Researcher: The target is an AB hydrolase-1 domain-containing protein from Mycobacterium, possibly just one domain of it.

Target sequence: MSDDPARLRPTLVFVHGAFHQSWVWERVIDRLALRGWNTQTIDLPSVGAEMPTRSGMLIDADAIAKLRRRTGVPQIVIAHSYGGIPVTQVVHELPEVRHIVYVAAFQLDIGQSLLGAVGNRIPPWWIVNGDIVTADRAIDMFYNDVPPGVAAWAQKRLLPSSFAAFTEPLTAAAWRHIPSTYIVCERDVCLPLSVQEAMAQRAGQVHSLPTGHSPMLAQPEALAEMINYIALDSIWRTVTE

Starting design, a 72-residue minibinder: PDPSFFETLAEVLSELKDLAKAHGVPAKELIRSFYDFMKSQPDFDQSRITSESLRSYFARFVPEFLRSYRRR

In silico complex, binder last:
Amino acid sequence: MSDDPARLRPTLVFVHGAFHQSWVWERVIDRLALRGWNTQTIDLPSVGAEMPTRSGMLIDADAIAKLRRRTGVPQIVIAHSYGGIPVTQVVHELPEVRHIVYVAAFQLDIGQSLLGAVGNRIPPWWIVNGDIVTADRAIDMFYNDVPPGVAAWAQKRLLPSSFAAFTEPLTAAAWRHIPSTYIVCERDVCLPLSVQEAMAQRAGQVHSLPTGHSPMLAQPEALAEMINYIALDSIWRTVTE
Amino acid sequence: PDPSFFETLAEVLSELKDLAKAHGVPAKELIRSFYDFMKSQPDFDQSRITSESLRSYFARFVPEFLRSYRRR
Repeated sequence: MSDDPARLRPTLVFVHGAFHQSWVWERVIDRLALRGWNTQTIDLPSVGAEMPTRSGMLIDADAIAKLRRRTGVPQIVIAHSYGGIPVTQVVHELPEVRHIVYVAAFQLDIGQSLLGAVGNRIPPWWIVNGDIVTADRAIDMFYNDVPPGVAAWAQKRLLPSSFAAFTEPLTAAAWRHIPSTYIVCERDVCLPLSVQEAMAQRAGQVHSLPTGHSPMLAQPEALAEMINYIALDSIWRTVTE
Repeated sequence: PDPSFFETLAEVLSELKDLAKAHGVPAKELIRSFYDFMKSQPDFDQSRITSESLRSYFARFVPEFLRSYRRR
């Protein structure tokens, strides 16, 4: 009884980026569930129609830390875009988390924030109004390679993000303690390839997809297959510890 | 993977641990080396792996792996 099968199968935990919520993962999650994976999502406090208040990156990290978990069941955390930052802030403190997957995500280091990482200049497609940010040109920036019907569906679901989520710096860097993989989205116009490649040097493994910023909408089957591969690879590496 | 994959994985891991004990080497090292050997094989397909294919890989690759492992 050295290996319980239930403890070999990690739960895949999905963390969305700015302006989005857990709905962005639906197509990927459906495909992974058919392969027998358990999945979990979170809607980060920093995104919402009525209350992206002072709920910043640190409050997002706290929400991730407080997700319900089954004792002794390992987790693999999959983060997209901004979502990489609160994941990087906290998940090394969670003993169930065995691997981090950054999907066109900000894999930043201590002292860095989203705004700092984009050069301390607000991009022109971020509409800042006091404490909140909305995305202008979302189809061009996030969904340039997404089928038009899916892009329209996603655009209708976008919500404001808290500006504080963009400015609060990391006080910890989970990838220094937990193995990680970076999935580079080669045609991303939101987070350029060269910027992704620089951050991916912090990961232990690097994979790539020929997609724009939103592979979970553009090529959900290809992303699901890649996550499946990474998760299985992580299991083999974890059981040897 | 398919519904029974993790049960098969537990069995394969148990067999690899027994093999490591029989050869006087740490289980951690042998399992990691076997996984690296399996990944190097041109017909290994983790993306579509099942209980059946995992068992087939194990049966096919263990003898070749052991010959390679013992030589260096």

Where does it sit?

Modeller: Against the target's N-terminal segment, its C-terminal helix and the region around its Arg35 and Trp37. All structures and outcomes here are model predictions, so experiments could show something different. Each round mutates the template, the best design so far, and is compared with it.

Researcher: Could you assess whether Phe5 to Trp with Phe6 to Trp makes a better or worse binder?

Modeller: A worse one, as predicted. In the binder's first helix, Trp5 still meets target Leu232, while Trp6 keeps most neighbours but trades target Pro5 for Pro10. Binder Leu13 loses target Trp236, and binder Lys39 its salt bridge to target Asp233. The larger rings may disturb the fit.

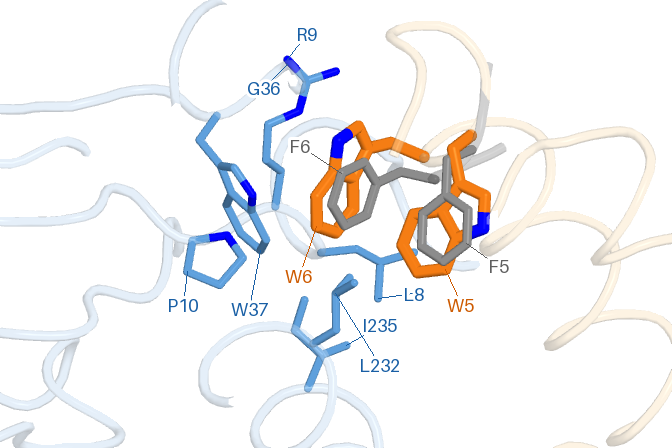
Phe5 to Trp and Phe6 to Trp near target Leu8, Trp37 and Leu232, with old side chains gray, new ones orange and target residues blue. In every panel, a dashed line is a polar contact in that particular model; the text counts only contacts that most of the models share.

Researcher: How does Phe5 to Tyr with Leu13 to Asn look for binding?

Modeller: Very poor; predicted binding deteriorates sharply. No reliable placement emerges, so the new contacts are unknown. Binder Leu13, also in the first helix, lies against target Leu8, Trp236 and Val239 in the template. A polar amide plausibly suits that greasy patch badly, though either mutation could contribute.

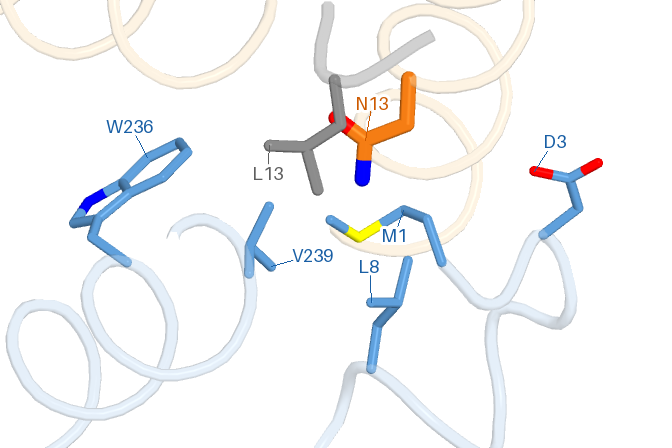
Leu13 to Asn, with target Leu8, Trp236 and Val239.

Researcher: Is this binder improved by Leu9 to Glu with Lys39 to Leu?

Modeller: It appears not; modelled binding worsens greatly, and the binder docks differently. Its position 9 leaves target Leu8 and Trp236 for a salt bridge with Arg35 and a hydrogen bond to Asn228. Its position 39, in the second helix, trades target Asp233 for Arg9 and Ile235. Placing a charge in a hydrophobic contact may drive the rearrangement.

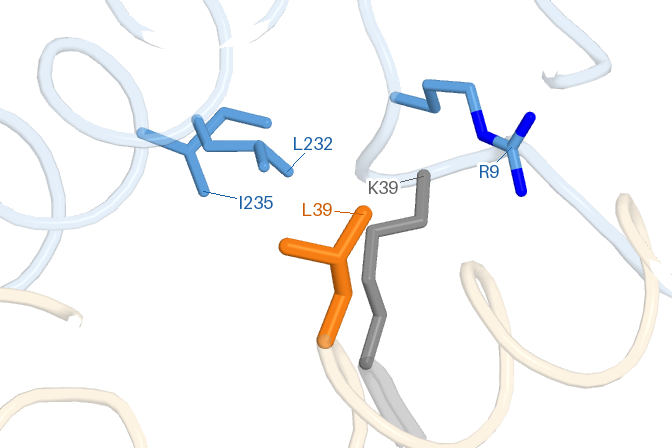
Lys39 to Leu near target Arg9 and Ile235, with the old binder laid onto the new pose.

Researcher: I only have budget for variants that improve binding. Does Leu13 to Val with Tyr35 to Lys qualify?

Modeller: It doesn't; predicted binding goes down. The shorter Val13 reaches only target Val239, losing Leu8 and Trp236. In the binder's second helix, Lys35 still touches target Trp236 but lacks tyrosine's hydrogen bond to Asp233, and forms no salt bridge instead. Either loss could matter.

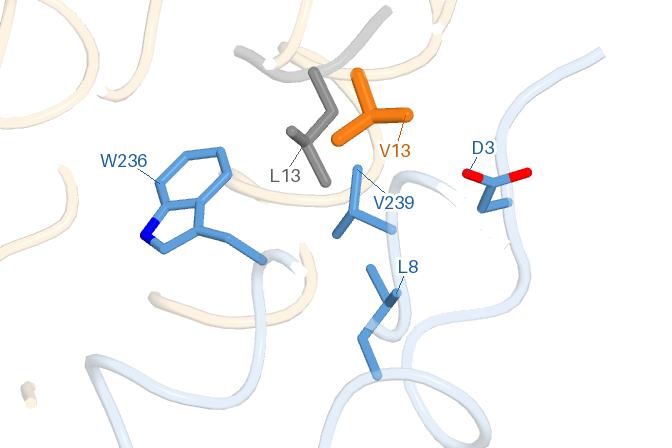
Leu13 to Val, with target Leu8, Trp236 and Val239.

Researcher: Any binding benefit from Glu15 to Gln with Asp18 to Ala?

Modeller: No benefit and no harm is predicted. Neither first-helix position touches the target consistently, before or after. Binder Lys39 loses its salt bridge to target Asp233, which suggests that pairing is dispensable.

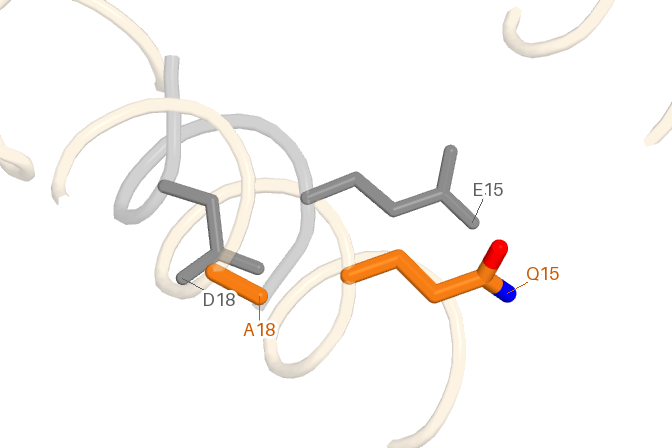
Glu15 to Gln and Asp18 to Ala, with no target residue close enough to draw.

Researcher: Does Gln46 to Leu with Ser47 to Gly give a better or worse binder?

Modeller: A better one, by prediction. Both sit in the loop after the binder's second helix. Leu46 keeps target Tyr229 and Leu232 and adds Asp233, while Gly47 retains the backbone hydrogen bond to target Asn228 but drops the one to Arg35. Binder Phe34 and Ile49 now reach target Trp236 and Leu232, respectively. Leucine probably suits this largely nonpolar surface, and glycine may help the loop settle, but their shares are unknown. This becomes the template.

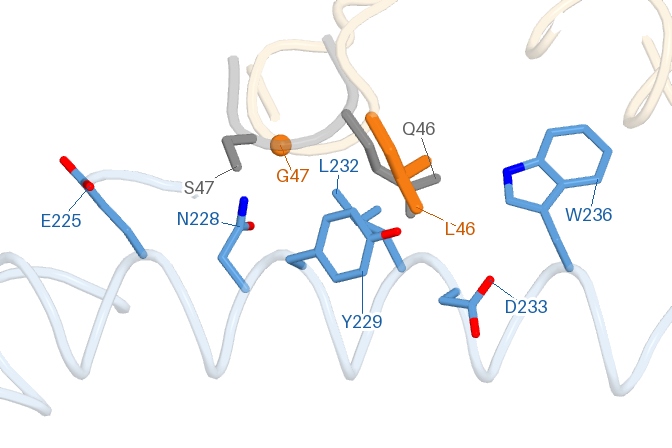
Gln46 to Leu and Ser47 to Gly, with target Asn228, Tyr229 and Leu232.

Researcher: How does Pro3 to Gln with Phe6 to Tyr look?

Modeller: Poor; computed binding deteriorates. Near the binder's N-terminus, Gln3 loses proline's faint touch on target Arg9. Tyr6 keeps target Leu8, Arg9, Trp37 and Ile235 and adds Pro5, but binder Pro1 and Phe5 lose target Arg35 and Leu232, respectively. The added hydroxyl or the loss of proline's rigidity may unsettle this end.

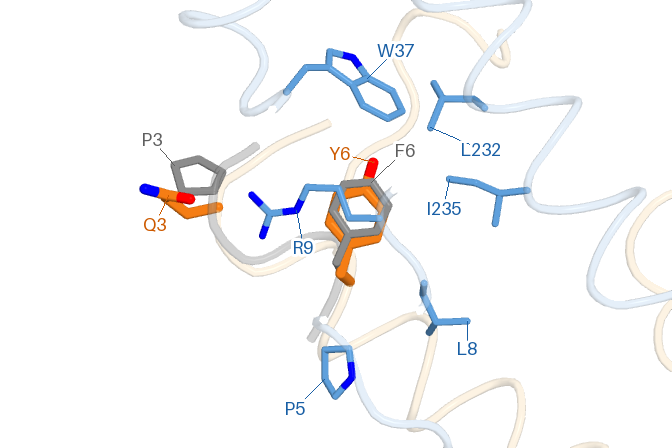
Pro3 to Gln and Phe6 to Tyr, with target Leu8, Arg9 and Trp37.

Researcher: Is the binder improved by Lys17 to Arg with Leu46 to Phe?

Modeller: It appears not; predicted binding worsens sharply. Arg17, in the first helix, preserves the salt bridge to target Asp3, though not the accompanying packing. Phe46 reaches target Trp236 as well, but binder Gly47 loses its hydrogen bond to target Asn228 and binder Ile49 leaves target Leu232. The ring may be pushing the loop out of place.

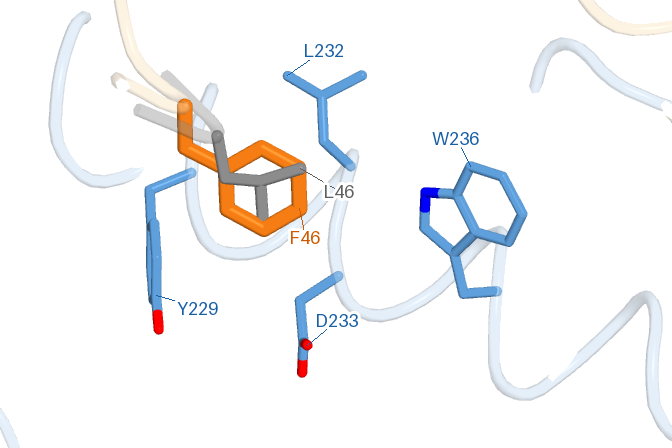
Leu46 to Phe, with target Tyr229, Leu232 and Trp236.

Researcher: Does Phe6 to Tyr with Leu13 to Thr earn a place in my budget?

Modeller: It doesn't; expected binding drops steeply. Tyr6 gains target Pro5 but loses Trp37. Thr13 merely grazes target Asp3 and Val239, where leucine rests against Leu8 and Val239. As with asparagine and valine, the replacement seems unable to supply leucine's nonpolar reach, though none comes alone.

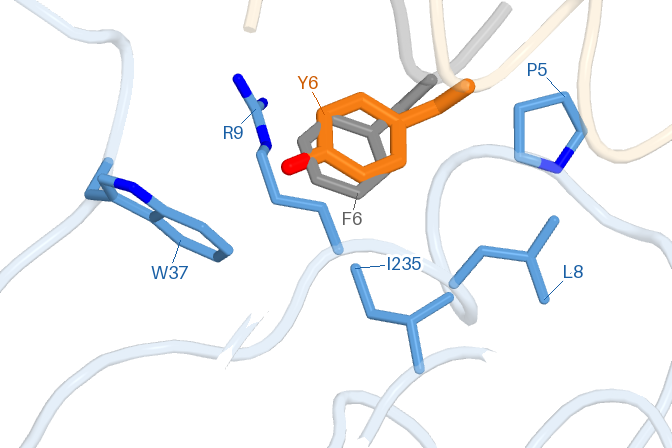
Phe6 to Tyr, with target Pro5, Leu8 and Trp37.

Researcher: Any benefit from Pro3 to Asp with Met38 to Phe?

Modeller: None; the pair is a predicted liability. Binder Asp3 only brushes target Arg9, as proline does, and Phe38 in the second helix meets target Trp236, as methionine does. The contacts don't explain the decline.

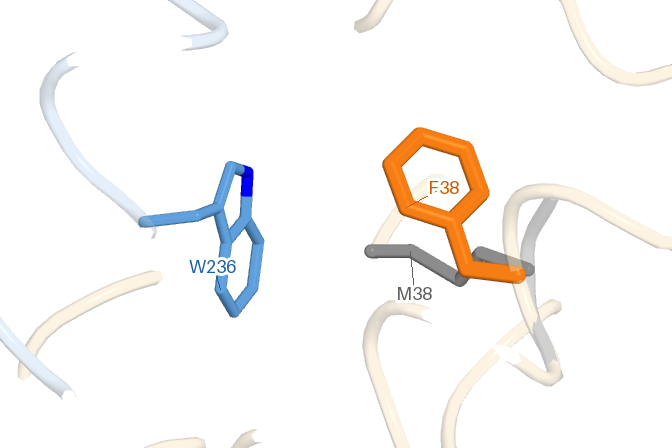
Met38 to Phe beside target Trp236.

Researcher: Could you assess Phe5 to Tyr with Thr8 to Val: better or worse?

Modeller: A better binder, in the predictions. Tyr5 stays against target Leu232, and its hydroxyl allows a new hydrogen bond to Trp236. First-helix position 8 has no lasting target contact either way, and binder Ile31 shifts from target Thr240 to Val239. The hydrogen bond is the likeliest explanation, though valine may contribute. Tyr5's earlier poor showing therefore points toward its partner, Asn13. Both mutations join the template.

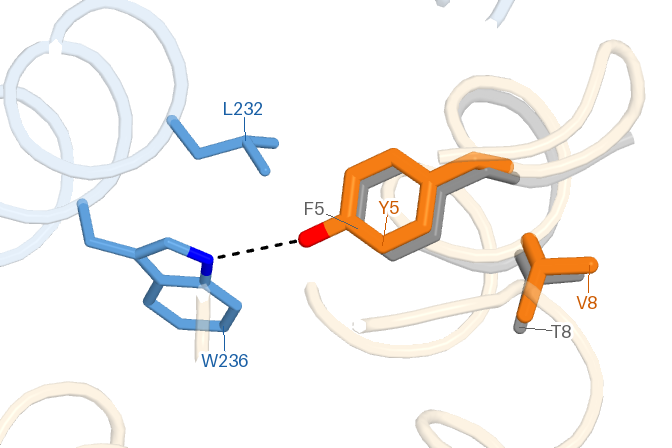
Phe5 to Tyr and Thr8 to Val, with target Leu232 and Trp236.

Researcher: How does Tyr5 to Phe with Leu46 to Tyr look for binding?

Modeller: Very poor; modelled binding falls a long way. Phe5 gives up the hydrogen bond to target Trp236. Tyr46 keeps leucine's neighbours and bonds to target Asn228 through the backbone, but binder Gly47 loses that partner and binder Ile49 loses target Leu232. This echoes Phe46, suggesting that rings distort the loop.

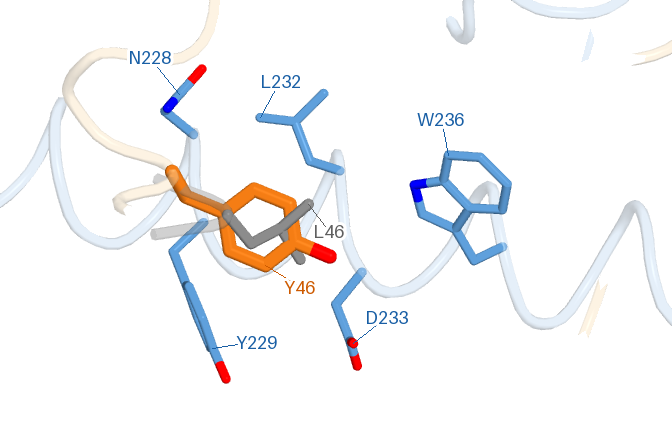
Leu46 to Tyr, with target Asn228, Tyr229 and Leu232.

Researcher: Is the binder improved by Tyr5 to Ser with Met38 to Phe?

Modeller: It appears not; predicted binding is far weaker. Ser5 has a hydroxyl but seems too short to reach target Leu232 or Trp236. Phe38 still meets target Trp236, while binder Leu54, in the third helix, loses it. Phe38 also features in an earlier decline, so serine may not be solely responsible.

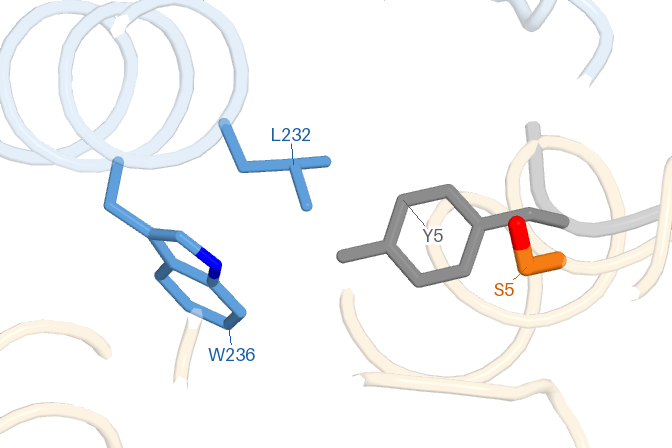
Tyr5 to Ser, with target Leu232 and Trp236.

Researcher: On my budget, does His23 to Asn with Asp36 to Glu qualify?

Modeller: It doesn't; computed binding is flat. These positions, in the binder's first and second helices, make no sustained target contact in either form, which probably explains the tolerance.

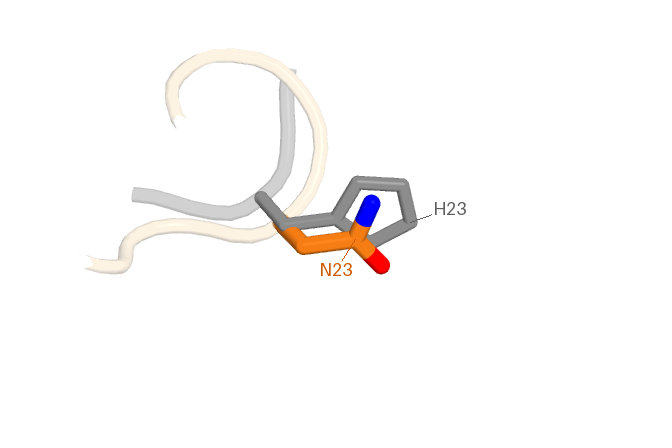
His23 to Asn, with no target residue close enough to draw.

Researcher: Any binding benefit from Tyr5 to Arg with Tyr35 to Lys?

Modeller: None; they are a large predicted liability. Arg5 abandons target Leu232 and Trp236, hydrogen bonding instead to Asn228 and the backbone of Arg35. Binder Lys35 again lacks the bond to target Asp233, and binder Pro1 loses target Arg35, Trp37 and Leu232. The new polar contacts apparently cannot replace what the tyrosines provide.

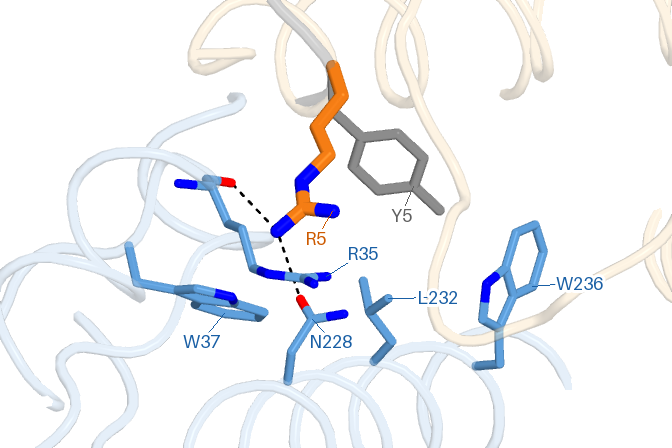
Tyr5 to Arg, with target Arg35, Asn228, Leu232 and Trp236.

Researcher: Does Leu9 to Tyr with Met38 to Leu make it better or worse?

Modeller: Neither; predicted binding stays comparable. Tyr9 keeps target Leu8 and Trp236 and adds Ile235, while Leu38 maintains the contact with Trp236. Both retain nonpolar packing, which may be enough here. The template stays.

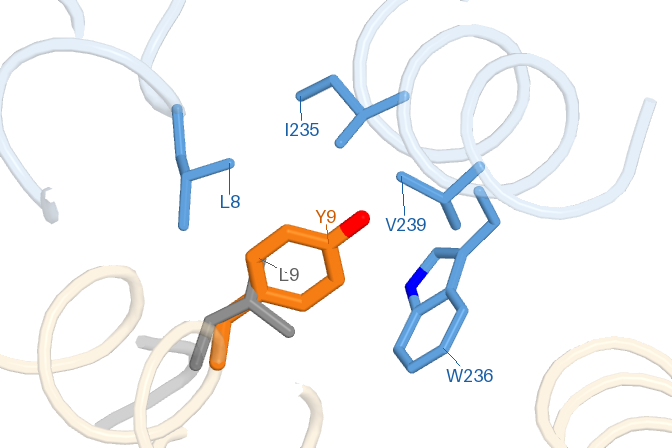
Leu9 to Tyr, with target Leu8, Ile235 and Trp236.

Researcher: How does Leu46 to Ser with Gly47 to Asp look?

Modeller: Very poor; expected binding deteriorates greatly. Ser46 holds only target Tyr229, losing Leu232 and Asp233. Asp47 forfeits the backbone bond to target Asn228 and lands beside the similarly negative Glu225. Lost packing and charge repulsion could both contribute.

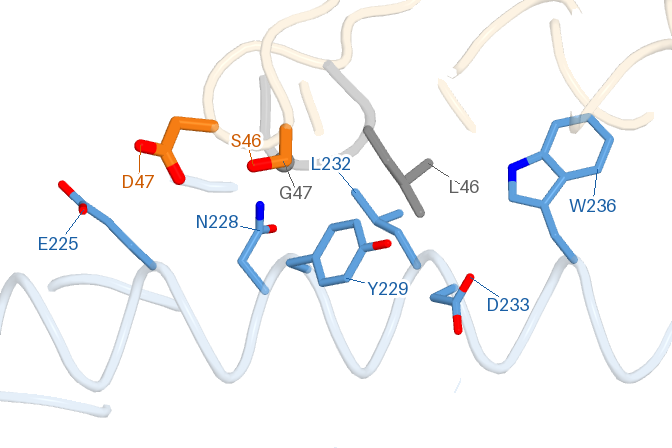
Leu46 to Ser and Gly47 to Asp, with target Glu225, Asn228 and Tyr229.

Researcher: Is the binder improved by Leu46 to Val with Ile49 to Val?

Modeller: It appears not; predicted binding is about the same. Val46 keeps target Tyr229, Leu232 and Asp233, so a smaller aliphatic side chain seems adequate. Val49, in the same loop, loses target Leu232 without evident cost.

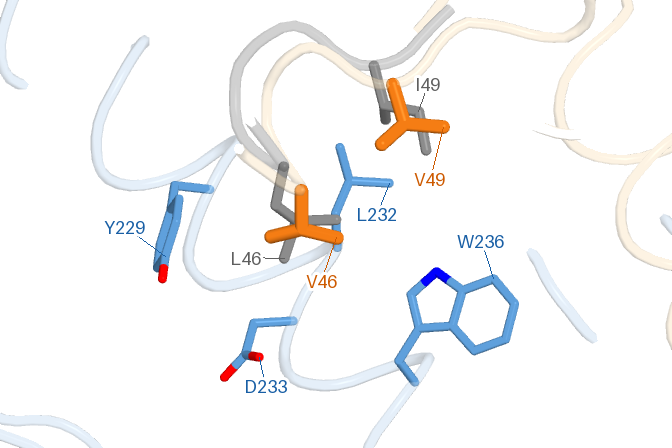
Leu46 to Val and Ile49 to Val, with target Tyr229, Leu232 and Asp233.

Researcher: Which design comes out best?

Modeller: The template carrying Phe5 to Tyr, Thr8 to Val, Gln46 to Leu and Ser47 to Gly. It is predicted to bind far better than the start, with a confidently modelled interface.

Final sequence: PDPSYFEVLAEVLSELKDLAKAHGVPAKELIRSFYDFMKSQPDFDLGRITSESLRSYFARFVPEFLRSYRRR

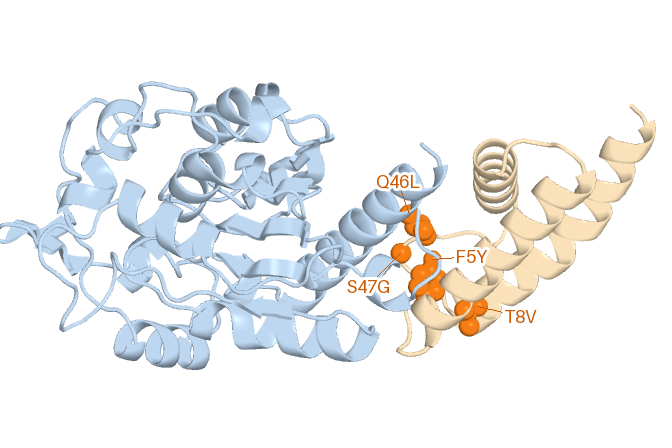
The final complex, with target pale blue, binder pale orange and side chains differing from the start as orange spheres.

Researcher: What does this target want from a binder?

Modeller: Mutations come in pairs, so individual preferences are inferences. The predictions favor nonpolar cover over target Leu8, Leu232, Ile235, Trp236 and Val239, supported by well-placed hydrogen bonds.

On the binder's first helix, they favor Tyr5 bonding to target Trp236, Phe6, leucine or tyrosine at 9, and Leu13. On the second, they favor Tyr35 bonding to target Asp233, and methionine or leucine at 38. In the loop, they favor leucine or valine at 46, followed by Gly47 with its backbone bond to target Asn228.

They disfavor designs with tryptophan or tyrosine at binder position 6, shorter or polar residues at 13, phenylalanine at 38, and rings or serine at 46. The same goes for charges at binder positions 5, 9 and 35, and an acid at 47 beside target Glu225.